A helical minibinder against a Calothrix hydrogenase maturation protease

An arginine in a loop, with a phenylalanine beside it, marks one edge of a largely helical site on the hydrogenase maturation protease of Calothrix. Every structure and binding effect described here is predicted by computation, not measured.

Target sequence: MVKRNNVLVIGYGNDLRSDDGIGQRVANEFKQNSRFRNLTSLAVHQLTPELTQKIVKADLVIFVDACFNWQTSDKSRIQLTLNPDVRVRILEPDNNTPLGGHTANPQSLLTLTQVIYGYCPPALLVTVPGENFQLGEQLSLTGEIGVAIAIAKITQIINQGEWGKY

Starting binder: MSRRRRRRRSEYILAALEIIFNLGERQVRRGKARVAALVIYFSLLELAEAFDFDEDELDELKDEQFKKLREVEKENEQ

Predicted complex (target, then binder):
Amino acid sequence: MVKRNNVLVIGYGNDLRSDDGIGQRVANEFKQNSRFRNLTSLAVHQLTPELTQKIVKADLVIFVDACFNWQTSDKSRIQLTLNPDVRVRILEPDNNTPLGGHTANPQSLLTLTQVIYGYCPPALLVTVPGENFQLGEQLSLTGEIGVAIAIAKITQIINQGEWGKY
Amino acid sequence: MSRRRRRRRSEYILAALEIIFNLGERQVRRGKARVAALVIYFSLLELAEAFDFDEDELDELKDEQFKKLREVEKENEQ
């Protein structure tokens, strides 16, 4: 019998807004590497209800998104640029979350998945700090380092297979 | 007795190293070798922490990655 441990990576954001493209960059790097045999990786502009069908079939869902880097305001810019605070958080559906027709964030999408299918897999959110969200297709130095750190963290998560302990 | 013993790397570690190198190579080809070194260095630190590499293993990975990066840099100069 073949056991399947299917991981779904969803990197999202507006890749025409510089560091808001970080999530899509991470997802595309995983999509392009054939060594991850039980990994499906999606790079999307925004989260949509159609994703619930893929989410419910996964054993683990990992969302990747950019966040604003508030920690850089008062410190050495070089130190803060070179050490972006990439974080991993557990997400759970929240039955008290309004479902008013949009799936604007991962928790709302997980809640919709739970409502439609009666089940939602374990889910994680990886946030990668960005510094430049103006029009543009290139990541900042902080963004480039953050993408690499996120890849290392996600690879470790996939390799360990202990998602309930995160 | 001159046998070398090395830890075998999982497919996931090999994949991460390939991705990390590609991120650095992209920067070298844009003429940004210092950025490439920073991306690779901090990525390897995170990978080492994630997989509990000891100092010797981390040094070996750094040597391998920077040697390959140097070859790309030489190609760019010609």

That arginine, target Arg35, meets Glu11, Leu14, Ala15 and Glu18 on the binder's first helix. The binder's second helix runs along the target helix spanning Leu141 to Asn159. The starting binder serves as the first baseline.

1. F42Y/A50L is predicted to improve binding greatly and becomes the baseline. On the second helix, binder Tyr42 rests against target Leu82 and Ile145, as the phenylalanine does. Binder Ala50 reaches only target Gln156, whereas leucine also covers Ala152 and Lys153. This wider nonpolar contact plausibly helps, although neither replacement is tested alone.

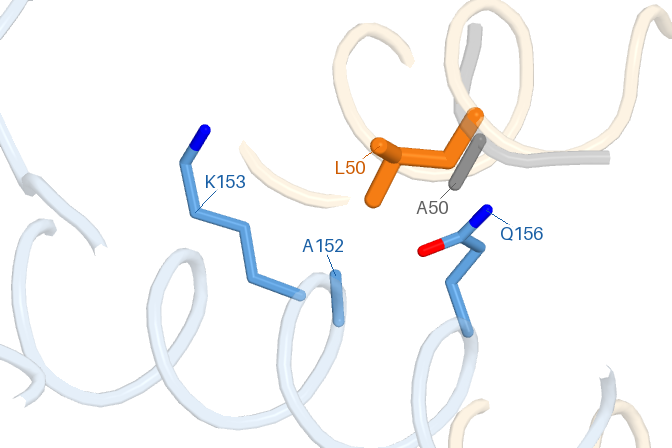
A50L beside target Ala152, Lys153 and Gln156, with the old side chain gray, the new one orange and target residues blue. In every panel, a dashed line is a polar contact in that particular model; the text goes by what most predictions agree on, which may be fewer bonds.

2. Y12E/L14D/E18N leaves predicted affinity about the same, and the baseline stays. Binder Glu12 keeps the tyrosine's contact with target Phe36 but not those with Ile158 and Asn159. Binder Asp14 and Asn18 let go of target Arg35, and the hydrogen bond to target Asn33 fades to a graze. These first-helix contacts appear dispensable, unless something offsets their loss.

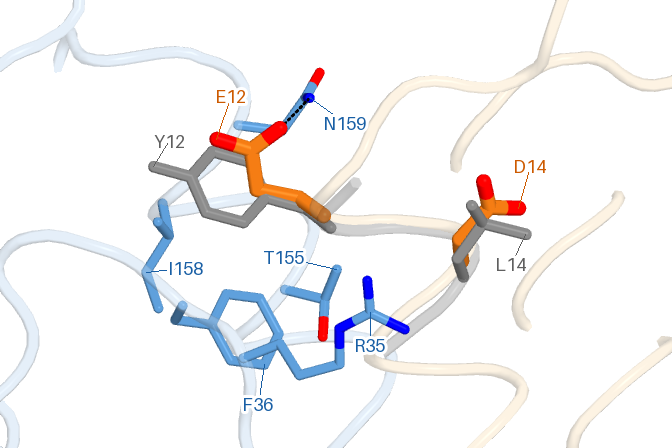
Y12E and L14D with target Arg35, Phe36, Ile158 and Asn159.

3. L14Q/L38E/V39L is predicted to bind more weakly and is dropped. Binder Gln14 still lies against target Arg35, and binder Leu39 adds target Ala148, which binder Ser43 loses. Binder Glu38 keeps target Leu82 but gives up Leu141. A carboxylate beside these leucines may be the cost, as may the extra bulk at position 39.

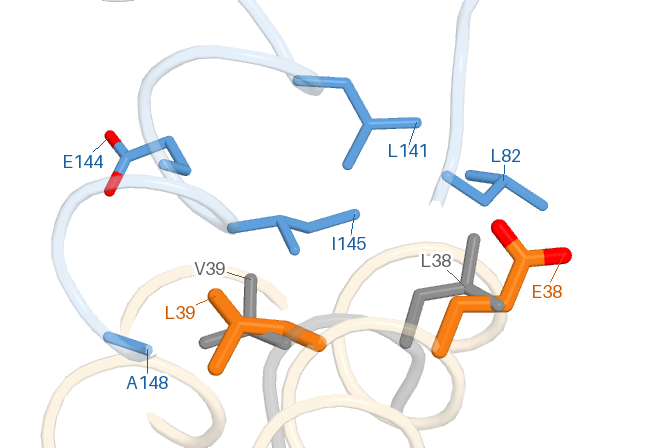
V39L and L38E among target Leu82, Leu141, Glu144, Ile145 and Ala148.

4. With L23N/R26H/E46Y, the modelled interaction gets much weaker, and the binder cannot be placed reliably. In the baseline, binder Leu23 covers target Glu29, Val147 and Ala148, while binder Arg26 and Glu46 form salt bridges with target Glu29 and Lys153, respectively. Removing a hydrophobic contact together with these charge pairs probably leaves too little support.

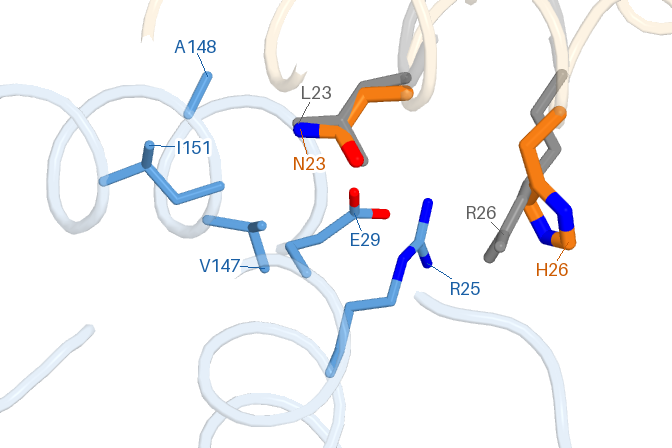
L23N and R26H near target Arg25, Glu29, Val147 and Ala148.

5. Y12E/Q27N/K32R increases predicted affinity and is carried forward. In the binder's loop, Lys32 only brushes target Gln138. Arginine lies against it, hydrogen-bonds to the backbone of target Leu139 and forms a salt bridge with target Glu144. Binder Asn27 preserves the hydrogen bond to Glu144, and binder Glu12 retains target Phe36 and Asn159 but loses Ile158. The guanidinium group, which can engage several acceptors at once, is a plausible contributor but is not isolated.

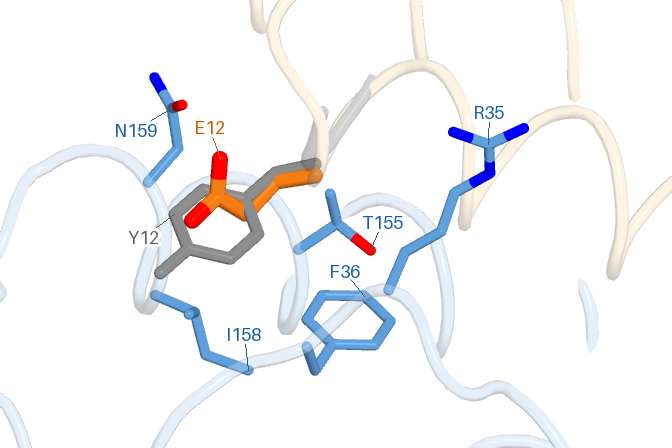
Y12E with target Phe36, Ile158 and Asn159.

6. F51Y is predicted to impair binding severely. On the second helix, binder Phe51 lies across target Thr155, Gln156 and Asn159. Tyrosine keeps Gln156 and hydrogen-bonds to Asn159 but leaves Thr155, and binder Ser10 loses its own bond to Asn159. The added hydroxyl seems to shift a well-seated ring, at a cost the new bond does not repay.

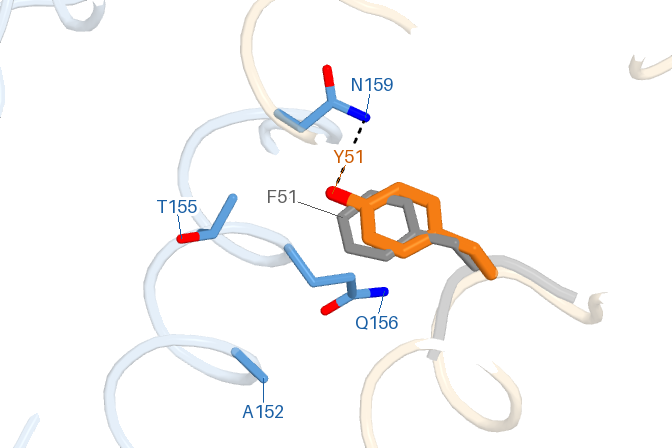
F51Y against target Ala152, Thr155, Gln156 and Asn159.

7. L14I makes no appreciable difference to predicted binding and is not kept. Either binder side chain leans on target Arg35, suggesting that the exact branching matters little here.

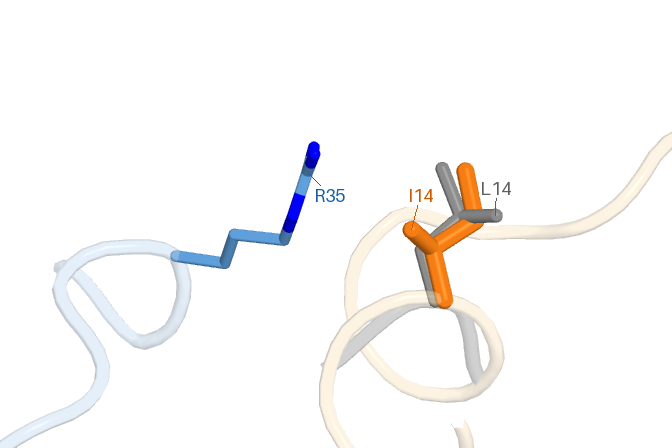
L14I next to target Arg35.

8. E11R/L23H gives a far poorer predicted binder. Binder Arg11 still touches target Arg35 but forfeits the glutamate's salt bridge and brings positive charge near target Arg37. Binder His23 keeps target Val147 and trades Glu29 and Ala148 for hydrogen bonds to Glu144. Charge repulsion and a polar ring on a largely nonpolar patch could both contribute.

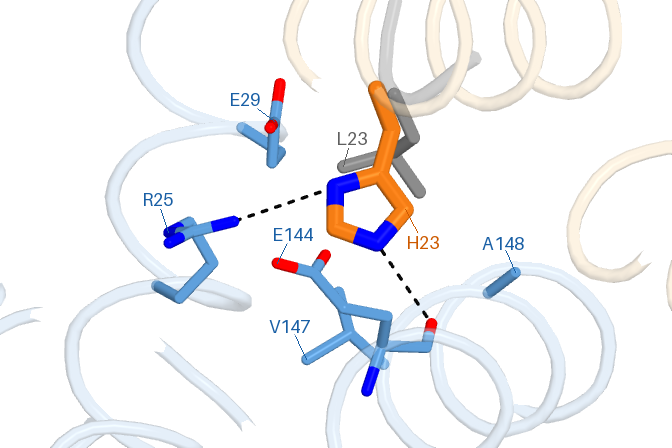
L23H with target Glu29, Glu144, Val147 and Ala148.

9. A15Q sharply decreases predicted affinity. Binder Ala15 sits against target Arg35 and Phe36, and glutamine adds hydrogen bonds to their backbone. However, binder Glu11 and Leu14 lose Arg35, and binder Glu18 loses its bond to target Asn33. The longer side chain probably wedges the first helix away from this loop.

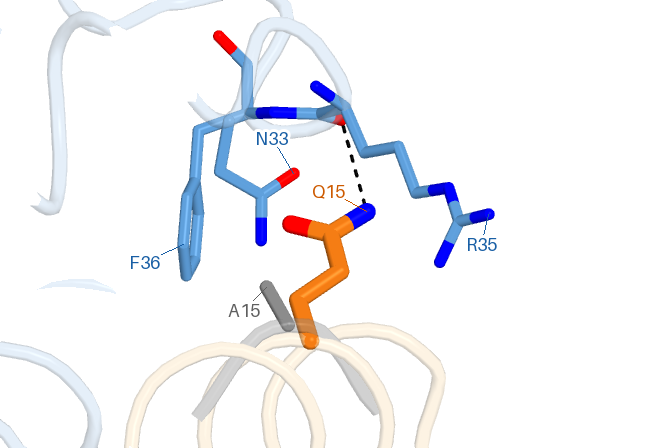
A15Q facing target Asn33, Arg35 and Phe36.

10. E18D/R30N/L50K is predicted to bind far more weakly, and no dependable bound arrangement emerges. The replacements shorten the binder acid paired with target Arg35, remove a positive charge near target Arg25, and put lysine where leucine covers target Ala152, Lys153 and Gln156. Repulsion from Lys153 is a reasonable suspect, but there are no new contacts to check it against.

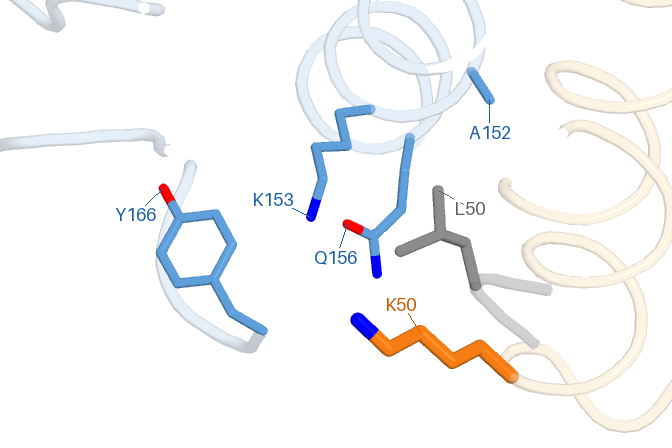
L50K, with the variant laid onto the baseline pose, near target Ala152, Lys153, Gln156 and Tyr166.

11. A15E/R32K makes the modelled interaction much weaker. Binder Glu15 stays against target Arg35 and Phe36, but binder Glu11 and Leu14 again lose Arg35. Binder Lys32 hydrogen-bonds to target Gln138 without the arginine's links to Leu139 and Glu144. Crowding at position 15 would match design 9, despite a charge complementary to Arg35, though the loop replacement may share the blame.

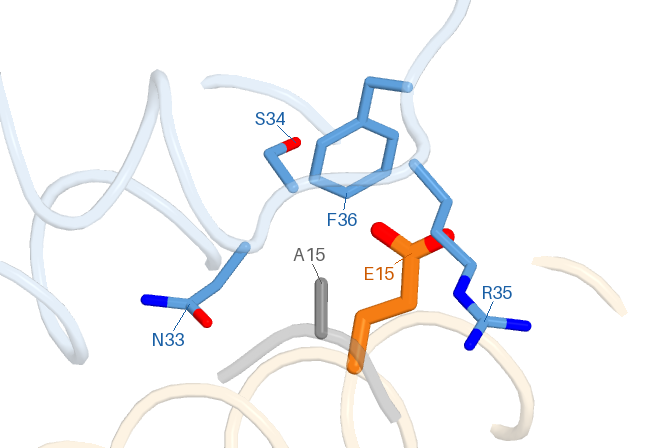
A15E facing target Asn33, Ser34, Arg35 and Phe36.

12. I19H is predicted to impair binding greatly, leaving the binder's placement uncertain. In the baseline, Ile19 projects from the binder's first helix between target Glu29, Phe30, Asn33 and Ile151. A flat, polar imidazole is presumably a poor substitute for a branched hydrocarbon in this partly hydrophobic recess.

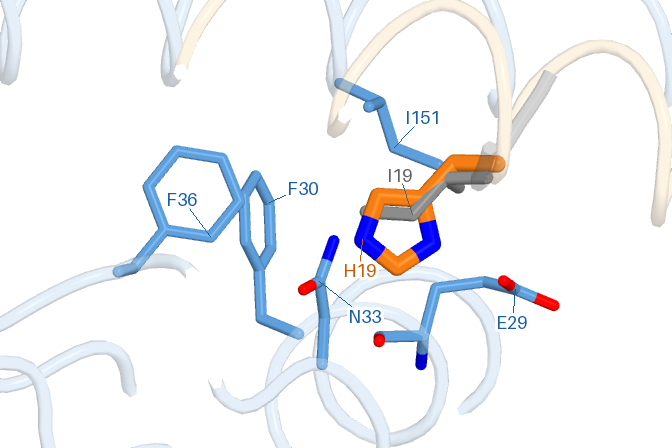
I19H among target Glu29, Phe30, Asn33, Phe36 and Ile151.

13. With R26H/V35R, predicted affinity decreases steeply. Binder His26 lacks the arginine's salt bridge to target Glu29. At binder position 35, valine contacts target Leu141 and Glu144, and the new arginine pairs with Glu144 and bonds to the backbone of target Leu139 and Ser140. Binder Arg32 meanwhile loses target Gln138 and Leu139, so the arginines may be competing for one site.

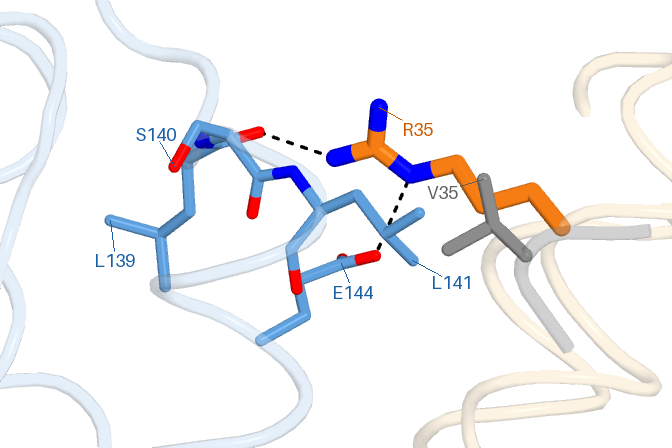
V35R beside target Leu139, Ser140, Leu141 and Glu144.

14. N27D/E46N yields a much poorer predicted binder. Binder Asp27 sets a negative charge beside target Glu144, where asparagine makes a hydrogen bond. Binder Asn46 keeps target Ile149 but loses Ala152 and the salt bridge to Lys153. Both replacements worsen the charge match, which likely explains the decline.

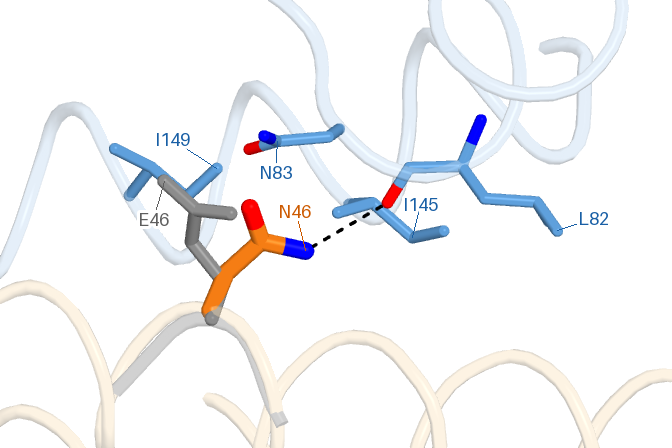
E46N, with the old binder laid onto the new pose, near target Leu82, Asn83, Ile145 and Ile149.

15. S43G is predicted to bind more tightly and becomes the baseline. On the second helix, binder Ser43 rests on target Ala148, which glycine hardly reaches. Elsewhere, binder Arg26 loses its salt bridge to target Glu29, and binder Arg30 is no longer close to target Arg25. The contacts do not readily explain the gain, though removing the side chain may let the helices settle.

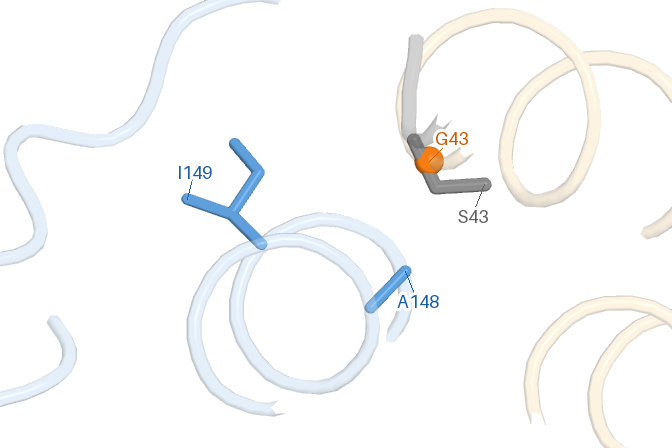
S43G opposite target Ala148 and Ile149.

16. With A15L/N22K/F51S, the modelled interaction gets far weaker. Binder Leu15 touches target Arg35 and Phe36, but binder Glu11 and Leu14 once more lose Arg35. Binder Lys22 finds no stable partner, where asparagine grazes target Glu29. Binder Ser51 hydrogen-bonds to target Gln156 but lacks the ring's broad contact. Too much bulk at position 15 and too little at 51 are both plausible causes.

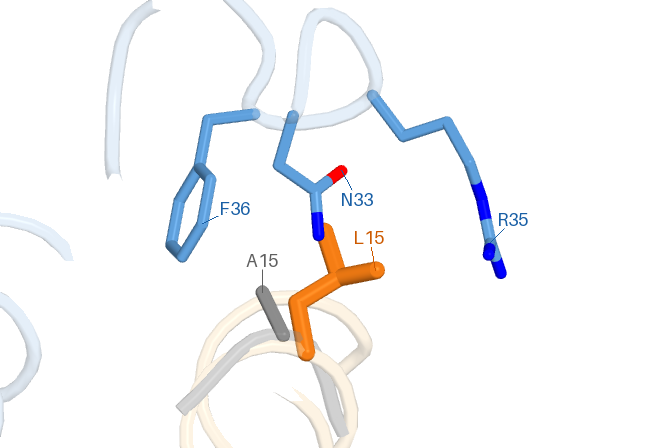
A15L facing target Asn33, Arg35 and Phe36.

Design 15 is the best overall. It carries Y12E/Q27N/K32R/F42Y/S43G/A50L, has a confidently modelled interface and is a far better predicted binder than the start.

Final binder: MSRRRRRRRSEEILAALEIIFNLGERNVRRGRARVAALVIYYGLLELAELFDFDEDELDELKDEQFKKLREVEKENEQ

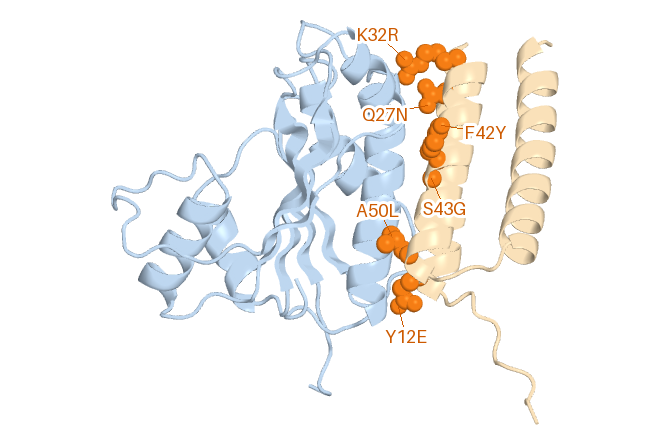
The final complex, with the target pale blue, the binder pale orange and side chains that differ from the start as orange spheres.

The predictions favor a closely fitted nonpolar face. Single replacements give the clearest evidence, supporting binder Ala15 against target Arg35 and Phe36, binder Ile19 by target Phe30 and Ile151, binder Gly43 opposite target Ala148, and binder Phe51 across target Thr155, Gln156 and Asn159. Combined replacements suggest, less firmly, leucines at binder positions 23, 38 and 50.

Around that face, the favored designs offer complementary polar groups: binder Asn27 toward target Glu144, binder Arg32 toward target Gln138 and Leu139, and binder Glu11 and Glu46 toward target Arg35 and Lys153, respectively. Binder positions 12 and 14 appear tolerant. The predictions argue against enlarging binder position 15, putting polar groups on the nonpolar face, placing an acid at 27 or adding an arginine at 35. New hydrogen bonds that displace existing contacts tend to accompany weaker predicted binding.